Scientist: A tyrosine on one of the target's helices stands out, with several binder side chains gathered around it. The target is a rubrerythrin diiron-binding domain-containing protein from Thermodesulfobacteriota.

Target: MMDVLGSAVKQEKESINLYKYLADEASLASLKMLFYSLLKDGQKHLDRITNFKVLHENDAYQPDIHEFLKIFPHIVKDQGINGLCKEEVDFYREVMECKENGINNYKKFLNNASDDKSKKLLTELISQEKIHFDVVRGLCYFITEQQSSR

Starting minibinder: NRKEKVMKKIEDLAKIVLRAMVIVAELSIEIGSTEGLRRAKKQLIRLLLILSDLVQDENMDSDENVKIVEEVEKEVKEIAKWAEKEEKKAKAQ

The predicted pose of the binder on its target:
């Protein structure tokens, strides 16, 4: 119960630290913007987990797809002009692994949750992590094919 | 409120496009980069760029932009259906 949400807090903190590190290491502004967007969403996840007892059920939990849409044209421009080095491909791979592992862990936490409120919260977090995975996986495919399409 | 509804539609369409991009990506890895998959990739990127322009337009809820959203919605639904069918075909093999 609380141990399940405590594990979720730890996972979000680890993800936030990863995004901060990757944003600091990235040389392209578009990648910095993407990783800071993921960091911002992780902070929202952490706030929602930490405050779930005081949150109303009608509090909207909105994926930040709007911020991604603002970033996407910059990603396309950077890829079309500069291409990515192996290190930047590895950044995408690290995030994909983090998101995939996070989804699997949240599913385990959901199976161990005993109360309806925790189950609802974990279901929302899984849905959000799947959207983040789709963003990063789709971008990684765009980059990888461009490098190999000679 | 009209603006909020249009924004929600744009965001929902973007999620569908992103899901289709993942399907196309997985297929390209599994069965190779076919002409159909390359065309699908170009179309998905184009659709996502159009949605990106719309979400940043201060007048996204104008009659002109709502018509564009409706046209994009048709294209998004068509390519998403196509991608799902191709995914099912590949799994049946």
């Amino acid at each position: 119960m609380m141990d399940v949400l405590g594990s979720a807090v730890k996972q979000e903190k680890e993800s936030i630290n990863l995004y901060k590190y990757l944003a600091d290491e990235a040389s392209l502004a578009s990648l910095k913007m993407l990783f800071y967007s993921l960091l911002k969403d992780g902070q929202k996840h952490l706030d929602r987990i930490t405050n779930f007892k005081v949150l109303h059920e009608n509090d909207a939990y909105q994926p930040d797809i709007h911020e991604f849409l603002k970033i996407f044209p910059h990603i396309v421009k950077d890829q079309g002009i500069n291409g990515l080095c192996k290190e930047e491909v590895d950044f995408y791979r690290e995030v994909m692994e983090c998101k995939e592992n996070g989804i699997n862990n949240y599913k385990k936490f959901l199976n161990n949750a005993s109360d309806d409120k925790s189950k609802k919260l974990l279901t929302e977090l899984i849905s959000q992590e799947k959207i983040h995975f789709d963003v990063v996986r789709g971008l990684c495919y765009f980059i990888t094919e461009q490098q190999s399409s000679r | 409120n009209r603006k909020e509804k249009v924004m929600k539609k744009i965001e929902d369409l973007a999620k569908i496009v992103l899901r289709a991009m993942v399907i196309v990506a997985e297929l390209s890895i599994e069965i190779g980069s076919t002409e159909g998959l390359r065309r699908a990739k170009k179309q998905l990127i184009r659709l996502l760029l159009i949605l990106s322009d719309l979400v940043q337009d201060e007048n996204m809820d104008s009659d002109e932009n709502v018509k564009i959203v409706e046209e994009v919605e048709k294209e998004v639904k068509e390519i998403a259906k196509w991608a799902e069918k191709e995914e099912k075909k590949a799994k049946a093999q």

How do they meet?

Colleague: That tyrosine is Tyr141. The binder's first helix runs past it and the target's Asp134 and Arg137, while the second covers Leu69, Phe72 and Phe142. Every residue we name from 63 upward is the target's, and lower numbers are the binder's. All structures and outcomes here are computed, with no experiment behind them.

Scientist: The first step is M7L, E11N, I29V and K41S. Met7 rests on His66, Glu11 on Ile65, and Lys41 on Tyr141 and Phe142, while Ile29 grazes Arg137. What happens?

Colleague: Predicted affinity rises, and this becomes the current lead. Leu7 keeps His66, Asn11 touches both Ile65 and His66, and Val29 still grazes Arg137. Ser41 stays on Tyr141 and hydrogen-bonds to Glu145, which Ser33 stops doing. The fit may be closer, but no single mutation can take the credit.

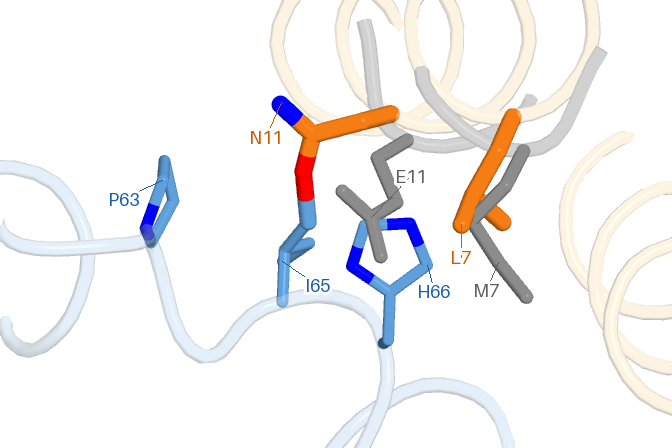
E11N and M7L beside Pro63, Ile65 and His66, with old side chains gray, new ones orange and target residues blue. The close-ups each come from a single predicted structure, whose polar contacts are dashed; the text follows the consensus of the predictions, so the two can differ.

Scientist: What about R38Y, I45F, L49Y and S52Y? Arg38 brushes Glu145, Ile45 meets Phe72 and Phe142, and Leu49 meets Phe72 and Pro73. Ser52 touches Pro73 and hydrogen-bonds to Leu69's backbone.

Colleague: That scores far below the current lead, with no reliable placement of the binder. So many new rings may overcrowd the second helix's face.

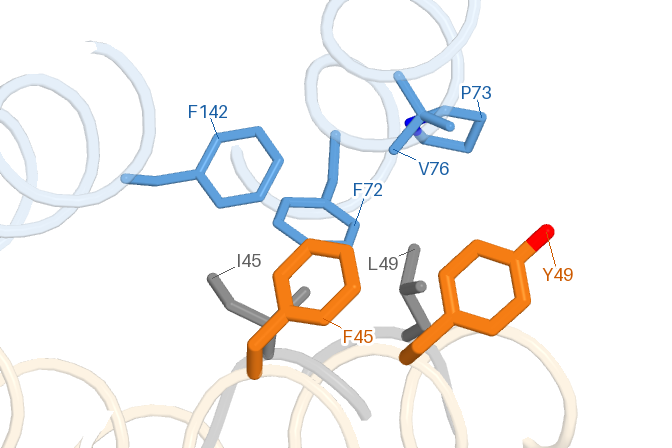
I45F and L49Y near Phe72, Pro73 and Phe142.

Scientist: Take I10V, V29T, R38A and L48Y. Leu48 lies against Leu69 and Phe72, while the others only skim Leu69, Arg137 and Glu145, respectively.

Colleague: Predicted affinity falls sharply, and the binding mode is uncertain. Position 48 is the natural suspect, since it alone of these has substantial contacts.

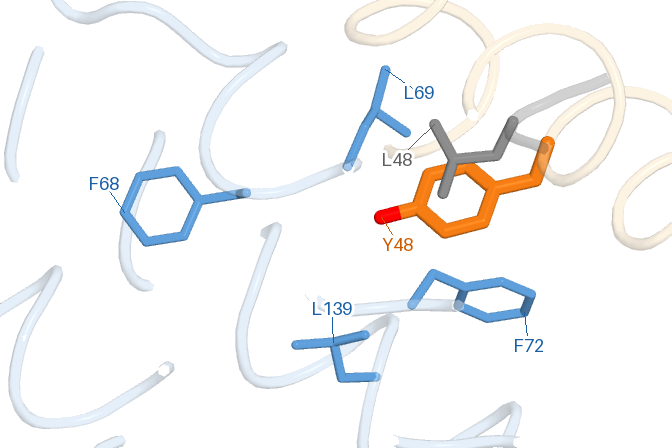
L48Y among Phe68, Leu69 and Phe72.

Scientist: And L7I, N11R, E26K and L49A? Leu7 and Asn11 sit by His66, Glu26 forms a salt bridge with Arg137, and Leu49 covers Phe72 and Pro73.

Colleague: It scores far below, without a dependable pose. Lys26 would put a positive charge beside Arg137, and Ala49 would offer less hydrophobic surface. Either could contribute.

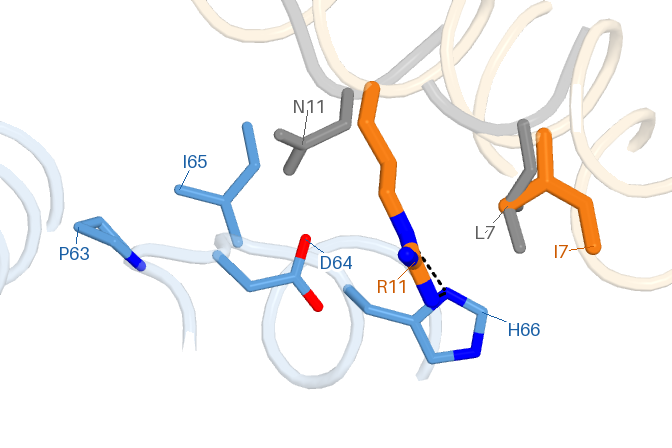
N11R and L7I near Asp64, Ile65 and His66.

Scientist: This step pairs A14V with K15F. Ala14 contacts Leu69, and Lys15 leans on Ile131.

Colleague: There is a steep fall in predicted affinity, and no clear arrangement emerges. Perhaps a branched side chain lacks room at 14, though the ring at 15 could equally be responsible.

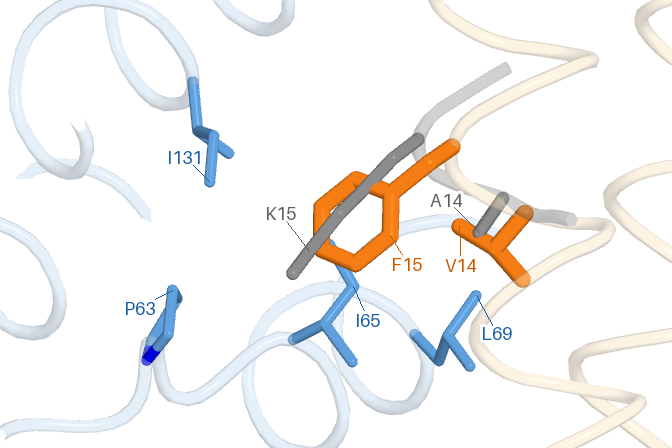
K15F and A14V near Ile65, Leu69 and Ile131.

Scientist: How do R19Y, A25V, L51K and Q56E fare? Arg19 pairs with Asp134, Ala25 sits on Tyr141, Leu51 grazes Leu69, and Gln56 touches Lys70.

Colleague: Far below the current lead, and the docking is unresolved. Tyrosine cannot replace Arg19's salt bridge, and valine may crowd Tyr141.

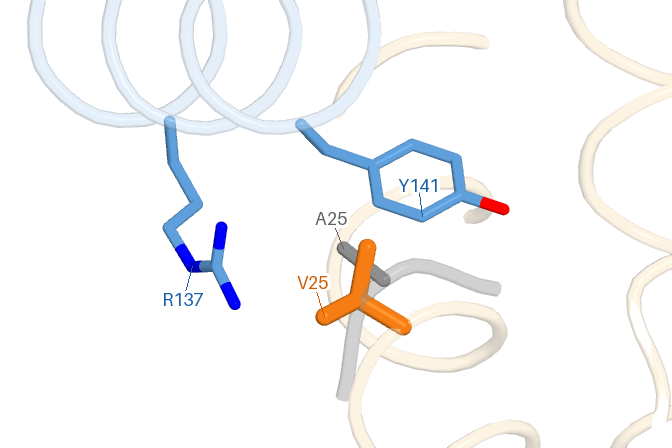
A25V near Arg137 and Tyr141, with the variant laid onto the earlier design's pose.

Scientist: Consider L7Y, V24A, I45V and L48E. The old residues contact His66, Tyr141, Phe72 with Phe142, and Leu69 with Phe72, in that order.

Colleague: Predicted affinity falls, plainly but not drastically. The new side chains keep those partners, Tyr7 adds a hydrogen bond to Asp64, and Glu48 also reaches Phe68. Tyr141 trades its hydrogen bond with Ser28 for one with Ser41. Placing a charge among hydrophobic residues at 48 probably costs something.

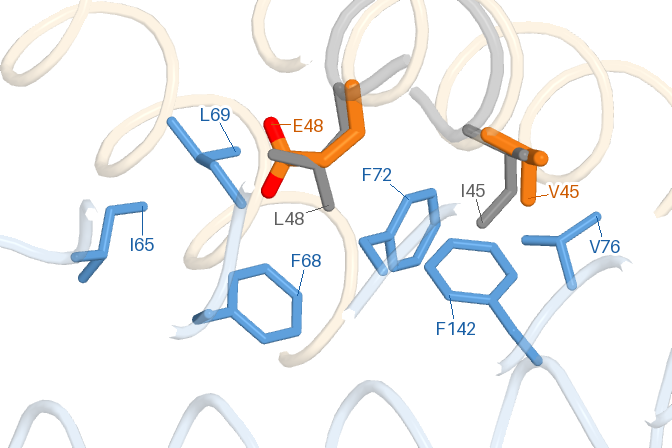
L48E and I45V near Phe68, Leu69, Phe72 and Phe142.

Scientist: Next come L7I, A25Q, S41R and L48R. Leu7 touches His66, Ala25 and Ser41 flank Tyr141, Ser41 bonds to Glu145, and Leu48 meets Leu69 and Phe72.

Colleague: This scores far below, with no trustworthy pose. Longer side chains may crowd Tyr141, and arginine at 48 would bring charge into a greasy patch.

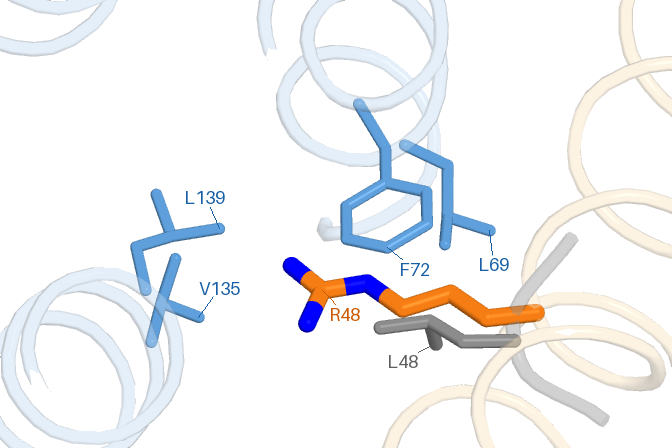
L48R near Leu69, Phe72, Val135 and Leu139.

Scientist: What of L7V and K15E, where leucine touches His66 and lysine touches Ile131?

Colleague: Predicted affinity falls a long way. Val7 hardly reaches His66, and Glu15 only skims Ile65 and Ile131. Both side chains are shorter, so lost packing is a plausible cause, as is the reversed charge.

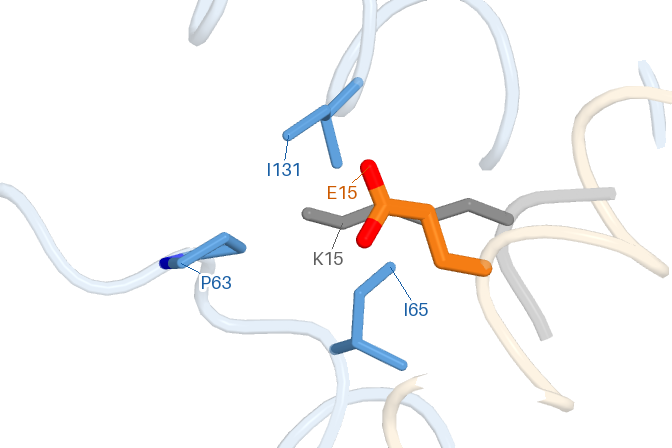
K15E near Pro63, Ile65 and Ile131.

Scientist: Then R19A, E26I, I45V and L51I. Arg19 and Glu26 pair with Asp134 and Arg137, Ile45 lies on Phe72 and Phe142, and Leu51 brushes Leu69.

Colleague: The design scores far below the current lead and has no settled position. Neither salt bridge can form, which is my likeliest explanation.

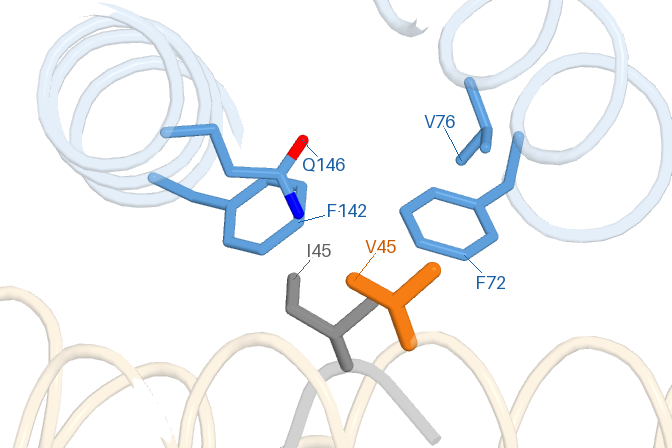
I45V near Phe72, Val76 and Phe142.

Scientist: Suppose we combine A25L and S52Y. Ala25 faces Tyr141, and Ser52 sits against Pro73 and Leu69's backbone.

Colleague: Predicted affinity falls heavily, leaving the pose in doubt. Both small residues lie close against the target, so added bulk at either could hold the helices away.

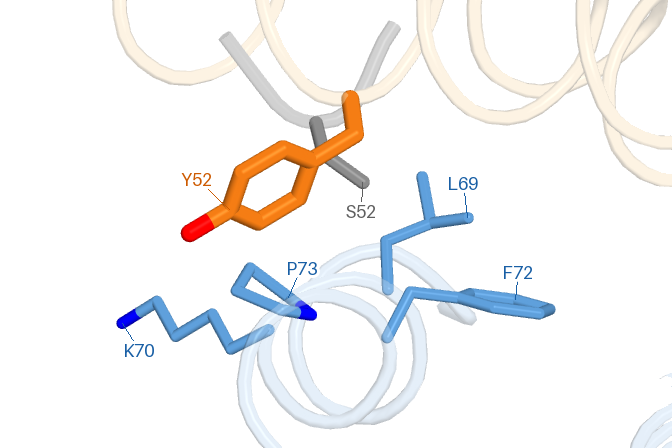
S52Y near Leu69, Lys70, Phe72 and Pro73.

Scientist: How about N11L, A25V, S41K and V55E? Asn11 meets Ile65 and His66, Ala25 meets Tyr141, Ser41 meets Tyr141 and Glu145, and Val55 meets His66 and Leu69.

Colleague: It scores far below. Leu11 and Val25 keep those partners, Lys41 forms a salt bridge with Glu145, and Glu55 hydrogen-bonds to His66. But Leu18 loses Ile65, Met21 loses Gly138, and Val22 loses Arg137. The new polar contacts apparently cannot make up for a looser first helix.

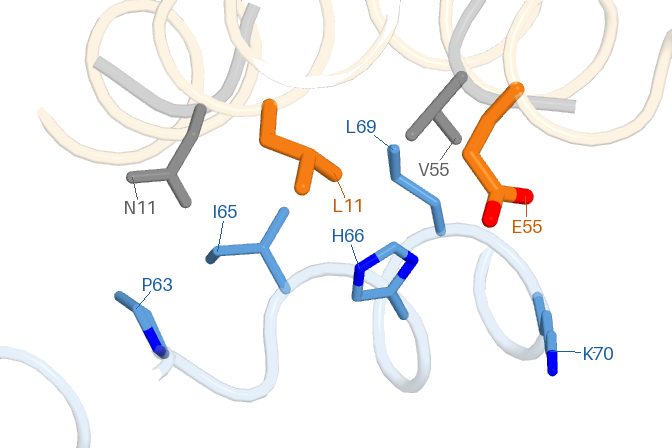
N11L and V55E near Ile65, His66 and Leu69.

Scientist: Here are R19G, A25L, E26K and L48F. Arg19 and Glu26 hold the salt bridges, Ala25 touches Tyr141, and Leu48 touches Leu69 and Phe72.

Colleague: A large fall in predicted affinity follows. Leu25 adds Phe142 and Phe48 adds Phe68, yet Gly19 has no stable partner and Lys26 rests on Tyr141. Both bridges are gone, along with Ser28's hydrogen bond and Met21's contact with Gly138. Those losses probably outweigh the extra packing.

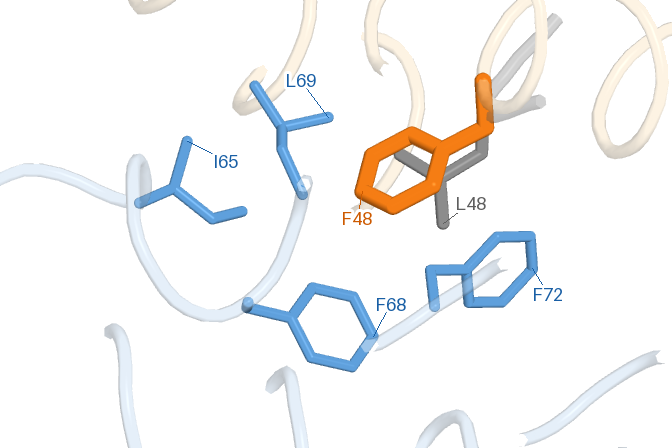
L48F among Ile65, Phe68, Leu69 and Phe72.

Scientist: And R19E with L49I? Arg19 pairs with Asp134, while Leu49 covers Phe72 and Pro73.

Colleague: That scores far below, and no convincing complex forms in the model. Glu19 would be expected to repel Asp134, though the different branching at 49 may matter too.

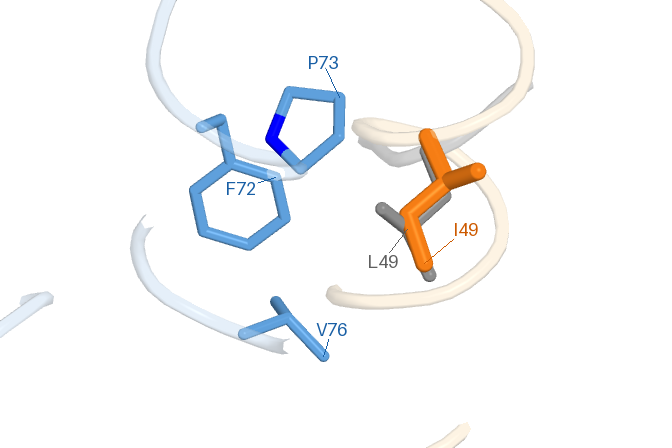
L49I near Phe72, Pro73 and Val76.

Scientist: Take L18W, V24I, I45F and S52L. Leu18 touches Ile65 and Val135, Val24 touches Tyr141, Ile45 touches Phe72 and Phe142, and Ser52 bonds to Leu69's backbone.

Colleague: Predicted affinity falls steeply, with the binder's placement unclear. Every replacement is larger, which suggests crowding, and leucine cannot make serine's hydrogen bond.

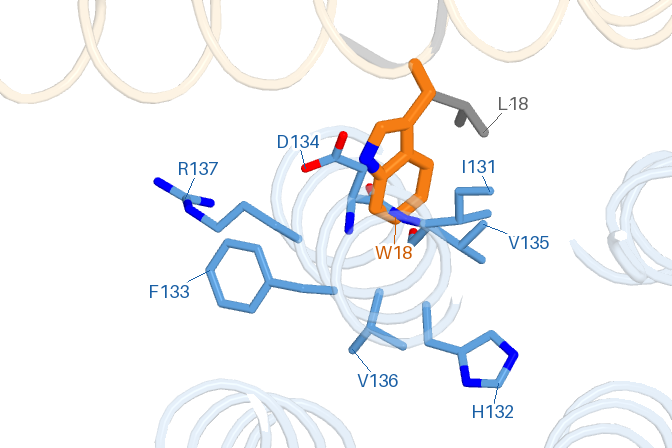
L18W near Ile131, Asp134 and Val135, with the variant laid onto the earlier design's pose.

Scientist: What about S28M and S41Y? Ser28 hydrogen-bonds to Tyr141, and Ser41 touches that ring while bonding to Glu145.

Colleague: The pair scores far below the current lead. Met28 merely brushes Glu145. Tyr41 lies on Phe142 and bonds to the backbones of Gly138 and Phe142. Both serine hydrogen bonds disappear, and Val24 leaves Tyr141 as Glu26 meets it, so the packing around that ring seems disrupted.

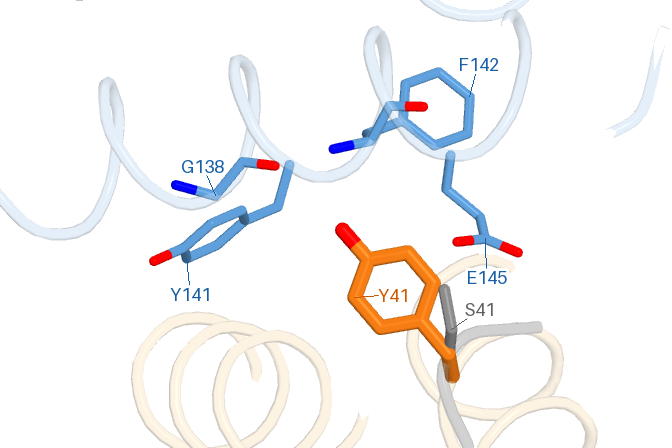
S41Y near Gly138, Tyr141, Phe142 and Glu145.

Scientist: Now A14G and M21W. Ala14 rests on Leu69, and Met21 on Gly138.

Colleague: Predicted affinity rises, and this becomes the current lead. Trp21 spreads across Phe72, Gly138, Leu139, Tyr141 and Phe142. Gly14 only grazes Ile65, while Leu51 now settles on Leu69. Having no side chain, Gly138 probably leaves a hollow that the indole ring fills, although neither mutation appears alone.

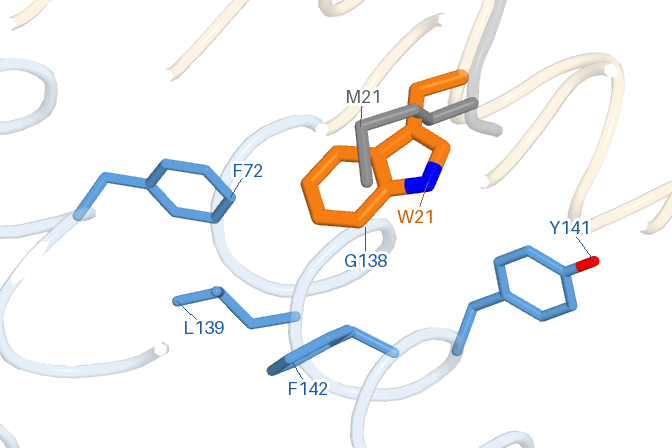
M21W among Phe72, Gly138, Leu139, Tyr141 and Phe142.

Scientist: From there, what do L18N, R19K, E26D and L48M do? Leu18 contacts Ile65, Phe68 and Val135, Arg19 and Glu26 make their salt bridges, and Leu48 touches Phe72.

Colleague: They score far below the current lead. Asp26 keeps Arg137 and Met48 adds Phe68 and Leu69, but Lys19 finds no steady partner, Asn18 trades Phe68 for Asp134, and Trp21 loses Leu139. Positive charge alone may not suffice at 19, and asparagine probably suits the hydrophobic patch poorly.

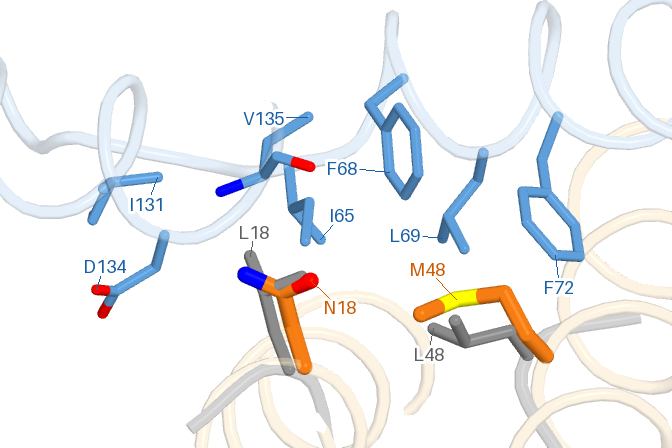
L18N and L48M near Ile65, Phe68, Phe72 and Val135.

Scientist: Which design comes out best overall?

Colleague: The one carrying M7L, E11N, I29V and K41S, plus A14G and M21W. It scores far above the start, with a confidently predicted interface.

Final minibinder: NRKEKVLKKINDLGKIVLRAWVIVAELSVEIGSTEGLRRASKQLIRLLLILSDLVQDENMDSDENVKIVEEVEKEVKEIAKWAEKEEKKAKAQ

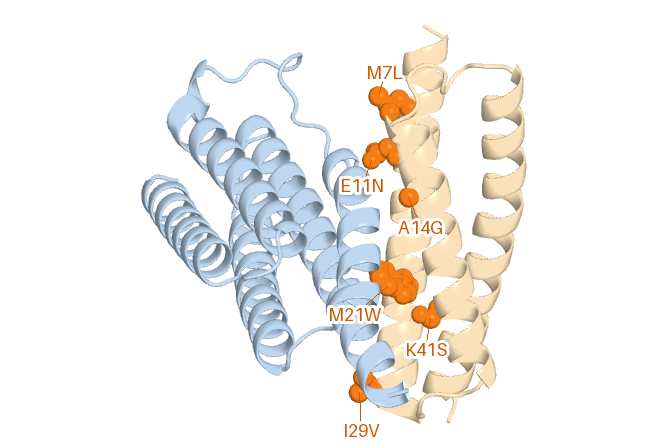
The whole final complex, with the target pale blue, the binder pale orange and side chains that differ from the start as orange spheres.

Scientist: So what does this target want from a binder?

Colleague: The predictions favor a hydrophobic core, with tryptophan at 21 over Gly138, Leu18 against Ile65, Phe68 and Val135, and aliphatic residues at 45, 48 and 49 around Phe72. Beside it, they favor Arg19 opposite Asp134 and an acidic residue at 26 opposite Arg137. Leu7 and Asn11 cover His66.

Close approaches seem to need small residues: glycine or alanine at 14, alanine at 25, and serines at 28, 41 and 52, hydrogen-bonding to Tyr141, Glu145 and Leu69's backbone. Because the mutations come in groups, these preferences are inferences. On that evidence, the predictions favor avoiding bulk at those small positions, charge at 48, and anything that breaks the salt bridges.